The patch this binder covers lies on a phosphodiesterase from Brevibacteriaceae. It centers on a pair of strands and the loop joining them, with short stretches of helix to either side, and it mixes hydrophobic and charged side chains.

Target sequence: MAAYPSQRSQGEQTLQLERDLKTAGFYPQLAMAVFSESLYQETLLSHLVHVDTHFDMDSIHRHISALLLTPTRLILGHIDDDPRGPEGGTAARVSTEDIPLTRLRTVLIARTYENPERFRPGQLPADVVITLAWDSLRRLDLVPEACGDPQCDADHGYSGTSTAEDLSIRVSAMAEGQEALEQALRFAGRLRESVHQARTAAGLQAG

The starting design is a 71-residue minibinder: MSRSQYEPKVEKRRDEIRLKIRLKNGGSEEDREEFEATLRGLTPYFVRNGYEVVRQRKDGDWVELLARRRR

A model of the two together, with the target as the first chain:
């Protein structure tokens, strides 16, 4: 009997996301619930969970970013502690932002190789930096007719601004380990493929 | 005001950082799992800043990480 690779790949990707969120250890059940809901029944093609931990003399700070790739969108999830927690407890802020793949203006994948004079095909880089840029409306302050912002398409007497957003994630074999680096490279490749496919589909419609 | 449930102690020297940390008040099983995940995130932090964690050990409730600058 023939296997159903796409269905098994979907289930495996979701289980791996759950494992990665548990390993990140920052409200994994909450994160999984909110991020799964954001998929709206779309297939999870790939994901990347990145933890940024740092400390000072008084405290340790953690920030968790999750990138979820579907055929149509990149979903950016963030989890932070919220200092306004209820009396006797804690609070967390979980946010998601949907970026249609056709709206990604930049997918920059930068790899650093050590000893490039000894490079051989198949050699992994020491690290990868994934830089994404897109346009979003962070805030739209509408004012009558006095708005002359050339970036706004409202010519009916209102204006707003579109702001460029970016995100940069670095993963290195030394800091996060080789497996994490390989996962980041696979994610980056799948992301670039999906953006290409989304743009190709949009171009066919324009034709 | 800090809301950290971890109690860090930091000692910096020229080429060495010693970090001691513990989970305040013992904590639930979930608190301990989160504490362990926090500890896992400290090694990448040190490595990104040019250090190598050369020792991790327990001393009572405390976990000590000793990091030395890579040469």

Every structure and outcome here comes from computational prediction, with no assay behind it. Each variant is compared with the baseline, the best design so far. Mutated residues always belong to the binder, and the partners they touch belong to the target.

Consider Glu34→Lys with Thr38→His. In the binder's helix, Glu34 forms a salt bridge with target Arg62, while Thr38 hydrogen-bonds to that arginine and rests against it and Ile60. Does the pair raise, lower, or preserve predicted binding?

Result: It lowers it, and no reliable pose emerges. Lysine may repel Arg62, and histidine may crowd it.

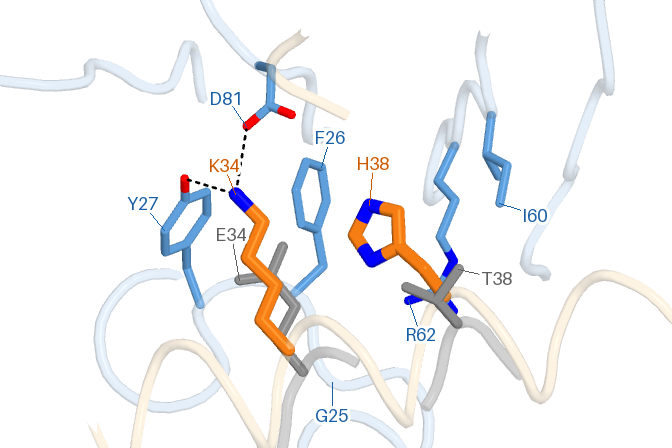
Glu34→Lys and Thr38→His near target Ile60 and Arg62, with old side chains gray, new ones orange and target residues blue. Throughout, dashed lines are the polar contacts of just the one model drawn; the discussion ignores those that don't recur across predictions.

Val10, on the binder's first strand, touches target Phe55 and Met57, and helix residue Leu42 also meets Phe55. If you tried Val10→Tyr with Leu42→Glu, what would you anticipate?

Result: A steep predicted decline, with the binder's placement uncertain. Extra bulk and a buried charge could each disrupt the hydrophobic cluster around Phe55.

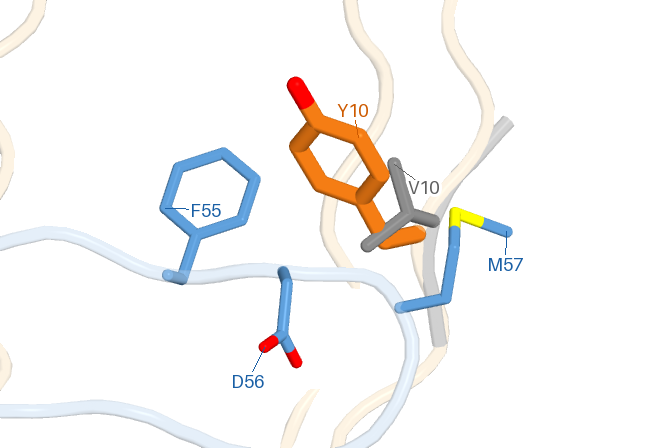
Val10→Tyr, overlaid on the earlier design's pose, near target Phe55 and Met57.

Pro8, on the first strand, sits against target Asp58 and Ser59. Tyr45, in the helix, lies along Thr53, His54 and Phe55. Is Pro8→Arg with Tyr45→Arg an improvement or a regression?

Result: A large predicted regression, without a dependable pose. Long, charged side chains may be poor substitutes for these closely packed rings.

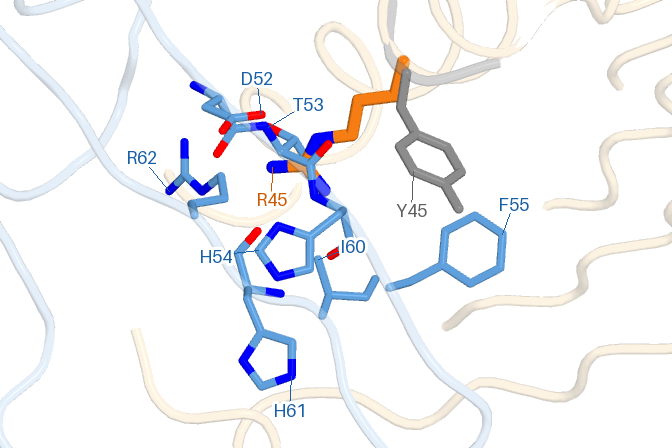
Tyr45→Arg, overlaid on the earlier design's pose, near target Thr53, His54 and Phe55.

Leu19, on the second strand, contacts target Phe55, as Tyr45 does. Will the target be bound less tightly after Leu19→Arg and Tyr45→Lys?

Result: Yes, much less tightly in the prediction, and the docking is uncertain. Both mutations bring charge to Phe55, where shedding water is probably costly.

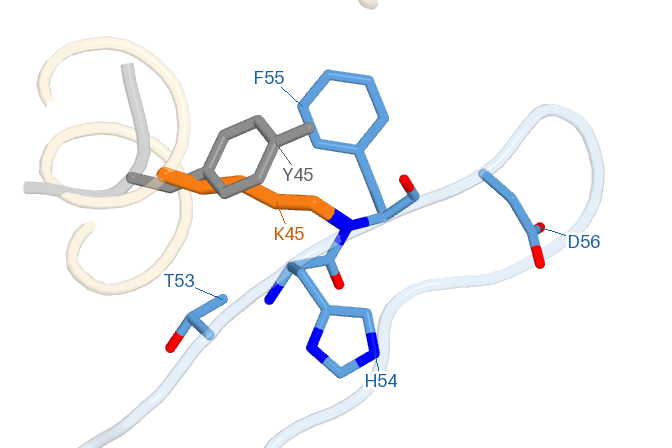
Tyr45→Lys, overlaid on the earlier design's pose, near target His54 and Phe55.

Consider Lys9→Glu with Tyr45→His. Lys9 has no consistent partner, while Tyr45 covers target residues 53 to 55. Does predicted binding rise, fall, or hold?

Result: It holds, so the baseline stays. Glu9 also finds no partner. His45 keeps tyrosine's contacts and hydrogen-bonds to the Thr53 backbone, and binder Leu42 reaches Thr53 too. A flat ring may be what this position needs.

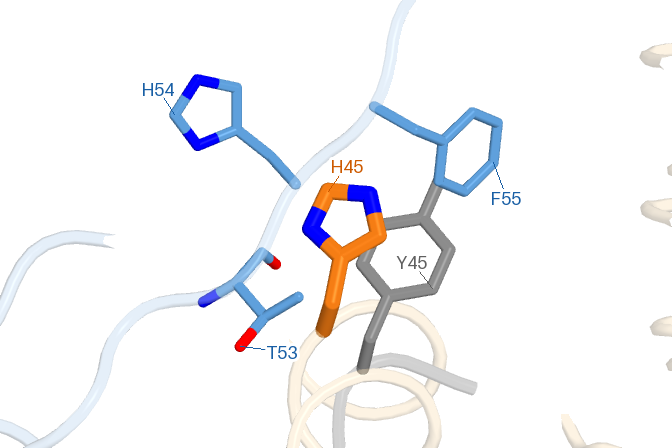
Tyr45→His beside target Thr53, His54 and Phe55.

Val10 and Tyr45 both border target Phe55. What would you anticipate from Val10→Ile with Tyr45→Gly?

Result: A predicted decline, with no trustworthy pose. Isoleucine is a modest change, whereas glycine removes the ring and can loosen a helix. That makes Gly45 the likelier cause, though it is not tested alone.

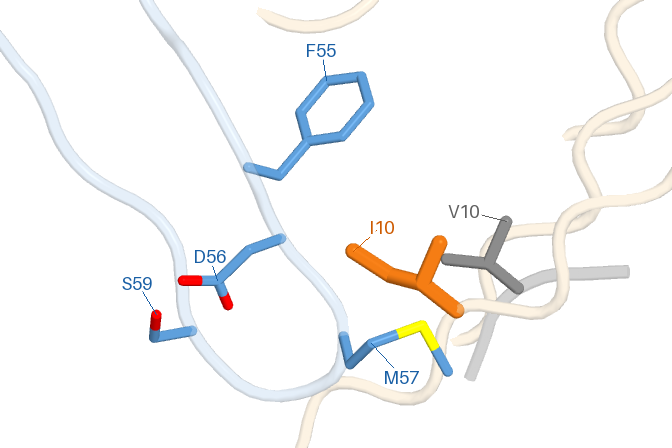
Val10→Ile near target Phe55 and Met57.

Helix residue Pro44 rests on target Ala175 and Glu176, and Lys9 has no steady contact. Is Lys9→Glu with Pro44→Ile a step forward or back?

Result: A predicted step forward, and both mutations enter the baseline. Ile44 keeps proline's partners and Glu9 still has none. Elsewhere, binder Leu42 gains Thr53 and Thr38 loses Ile60. The contacts explain little, but replacing proline may steady the helix.

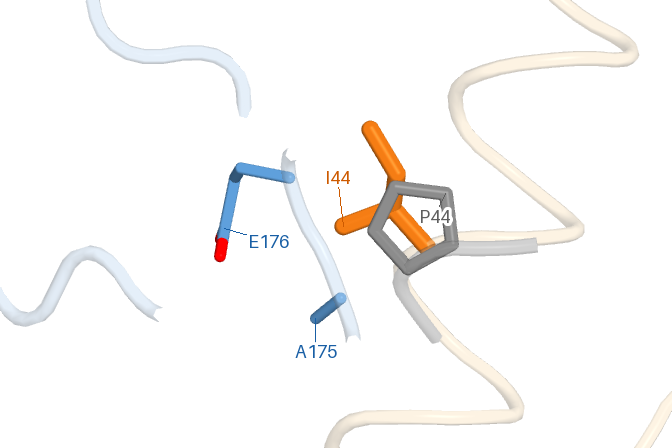
Pro44→Ile against target Ala175 and Glu176.

Loop residue Gln5 grazes target Thr90, and helix residue Glu30 grazes Gln29. Will Gln5→Thr with Glu30→Arg loosen the binder's grip?

Result: No, predicted binding is about equal. Thr5 has no lasting contact, and Arg30 settles against Tyr27. Both positions seem too peripheral to matter much.

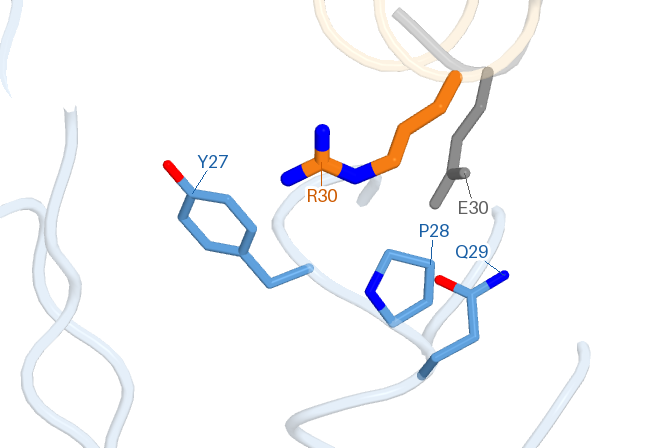
Glu30→Arg near target Tyr27, Pro28 and Gln29.

Consider Ser4→Tyr in the opening loop and Glu33→Lys in the helix, where neither original residue touches the target consistently. Do they raise, lower, or preserve predicted binding?

Result: They preserve it. Tyr4 reaches Ser59, while Lys33 stays free. An added contact at an exposed edge apparently buys little.

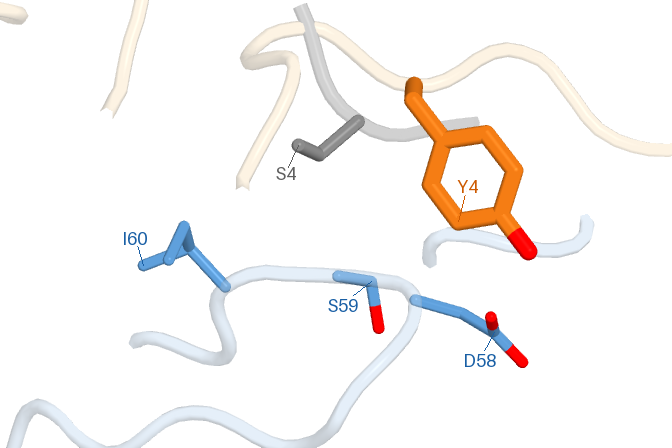
Ser4→Tyr near target Asp58, Ser59 and Ile60.

In this baseline, Glu30 brushes target Gln29, and Glu34 only skims Gly25, Phe26, Tyr27 and Arg62. If you tried Glu30→Ile with Glu34→Asn, what would you expect?

Result: Essentially no predicted change. Ile30 has no steady partner, and Asn34 hydrogen-bonds to the Phe26 backbone. A negative charge at position 34 looks dispensable here.

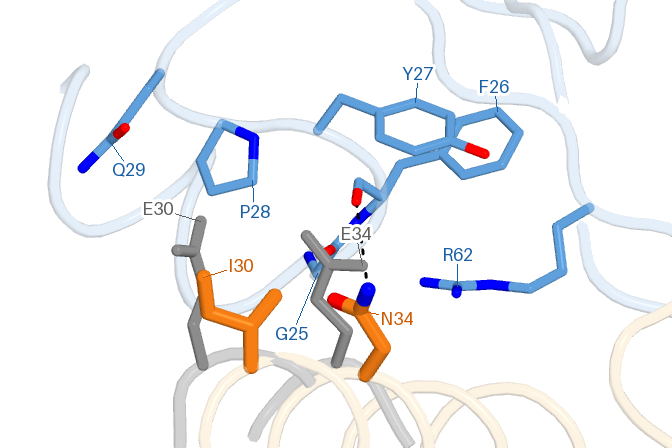
Glu34→Asn and Glu30→Ile near target Phe26, Gln29 and Arg62.

Ser2, in the opening loop, lightly touches target Pro83, and helix residue Val47 leans on Met174 and Ala175. Is Ser2→Gly with Val47→Leu an improvement or a regression?

Result: Neither; it is predicted to perform on par. Gly2 brushes Asp81 and Pro83, and Leu47 keeps only Ala175. Either hydrophobic side chain seems adequate at position 47.

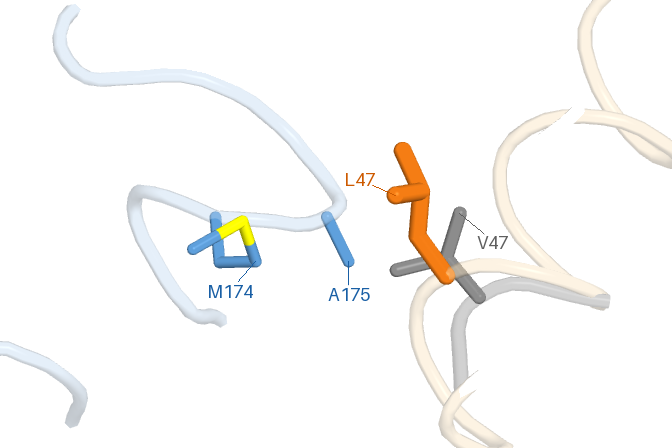
Val47→Leu beside target Met174 and Ala175.

Ser4 is free, Glu34 skims the area around target Arg62, and Arg40 hydrogen-bonds to the Thr23 backbone. Arg48, in the same helix, bonds to His50 and the Val51 backbone and forms a salt bridge with Glu176. Will binding weaken after Ser4→Val, Glu34→Asp, Arg40→Tyr and Arg48→Ala?

Result: Yes, it is predicted to weaken. Val4 stays free, Asp34 pairs with Arg62, Tyr40 rests on Thr23, and Ala48 loses contact. Giving up both arginines' bonds plausibly outweighs the new salt bridge.

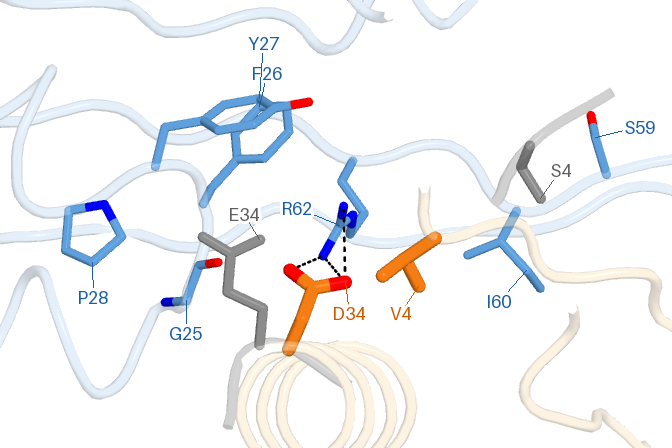
Glu34→Asp and Ser4→Val near target Phe26, Ser59, Ile60 and Arg62.

Consider Pro8→Ile with Arg48→Tyr. Pro8 lies against target Asp58, Ser59 and Ile60, and Arg48 links His50, Val51 and Glu176. Does predicted binding rise, fall, or hold?

Result: It rises, and both mutations join the baseline. Ile8 adds Met57 to proline's contacts. Tyr48 fits against Arg170, Ser172, Ala175 and Glu176, hydrogen-bonding to Glu176 and the backbones of Arg170 and Ser172. Isoleucine suits a strand, and tyrosine combines a broad face with a polar tip, so either could help.

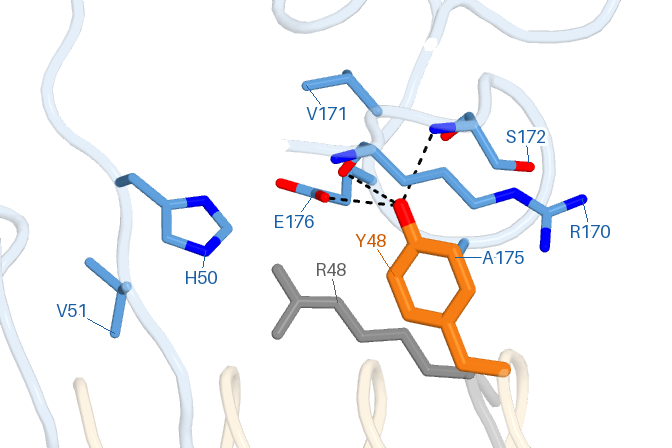
Arg48→Tyr among target Arg170, Ser172, Ala175 and Glu176.

Glu33 now just reaches target Lys22, while Tyr48 has its network around Ser172 and Glu176. What would you anticipate from Glu33→Met with Tyr48→Val?

Result: A predicted decline. Met33 lies against Lys22, but Val48 merely brushes Ala175. Like alanine, valine probably lacks the reach and hydrogen bonding that arginine and tyrosine supply here.

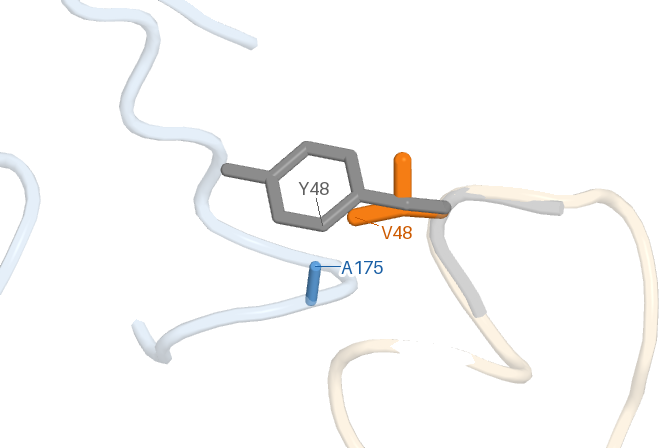
Tyr48→Val near target Ala175, with the old binder overlaid on the new pose.

On the binder's strands, Lys12 grazes target Met57 and Ile17 grazes Phe55. Is Lys12→Asn with Ile17→Thr a gain or a loss?

Result: Neither, by prediction. Both keep the same faint contacts, suggesting that they lie outside the hydrophobic cluster.

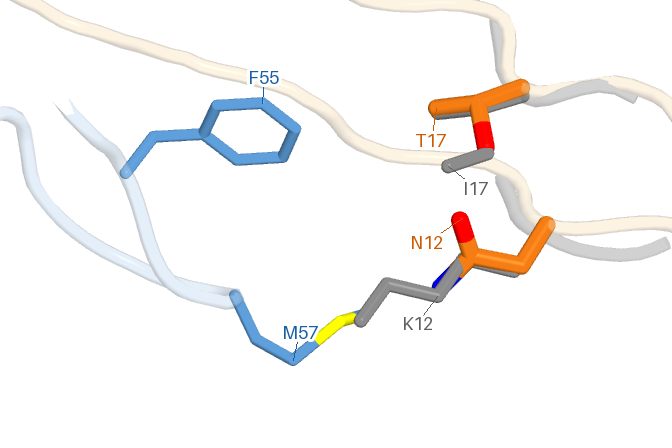
Lys12→Asn and Ile17→Thr near target Phe55 and Met57.

Strand residues Tyr6 and Ile21 both touch target Ile60, Lys20 has no regular partner, and Tyr45 covers residues 53 to 55. Will the target be held less tightly after Tyr6→Phe, Lys20→Phe, Ile21→Val and Tyr45→His?

Result: No, more tightly in the prediction, and all four are kept. Phe6 retains Ile60, Val21 only grazes it, and Phe20 stays free. His45 rests on His54 and Phe55 and bonds to the Thr53 backbone. Elsewhere in the binder, Met1 gains Asp80, Ile8 gains Phe55, and Thr38 regains Ile60 as Leu42 loses it. Subtle repacking may be responsible, but no single mutation can take the credit.

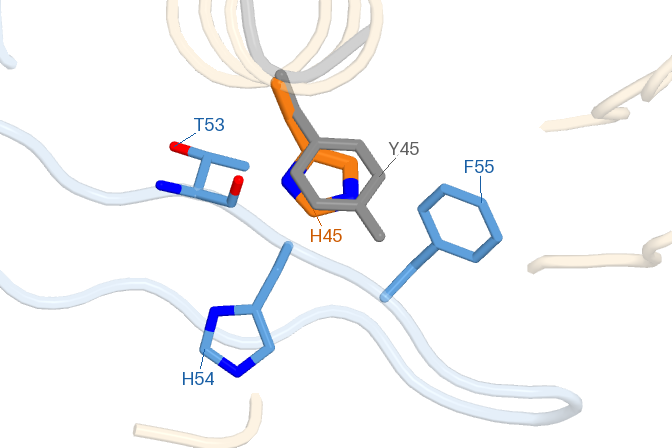
Tyr45→His against target Thr53, His54 and Phe55.

This last variant is the best overall, with a confidently modelled interface and far better predicted binding than the start. It carries Tyr6→Phe, Pro8→Ile, Lys9→Glu, Lys20→Phe, Ile21→Val, Pro44→Ile, Tyr45→His and Arg48→Tyr.

Final sequence: MSRSQFEIEVEKRRDEIRLFVRLKNGGSEEDREEFEATLRGLTIHFVYNGYEVVRQRKDGDWVELLARRRR

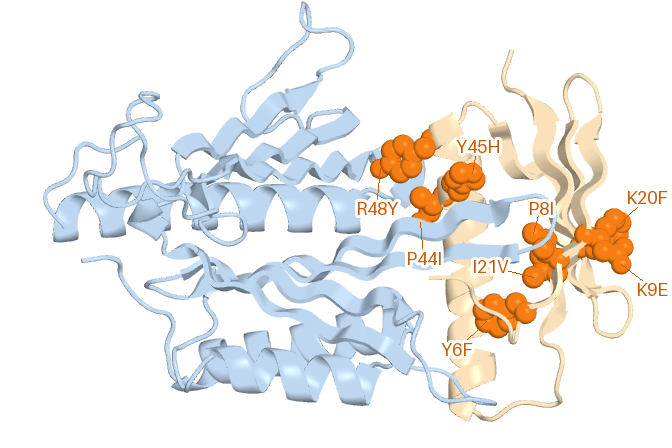
The final complex, with the target pale blue, the binder pale orange and side chains that differ from the start as orange spheres.

The predictions favor a hydrophobic cradle for target Phe55, built from binder Ile8, Val10, Leu19, Leu42 and Phe46, with Phe6, Ile8 and Thr38 covering neighboring Ile60. Position 45 does well with a ring, either histidine or tyrosine. Near target Ala175, they favor isoleucine at 44, valine or leucine at 47, and a large hydrogen-bonding residue at 48, with tyrosine in the best design. At the rim, binder Glu34 pairs with Arg62, though asparagine is tolerated, and Arg40 bonds to the Thr23 backbone.

Because the mutations come in groups, the warnings are inferences: avoid charge around target Phe55, glycine at binder position 45, small side chains at 48, and lysine at 34 together with histidine at 38 beside target Arg62.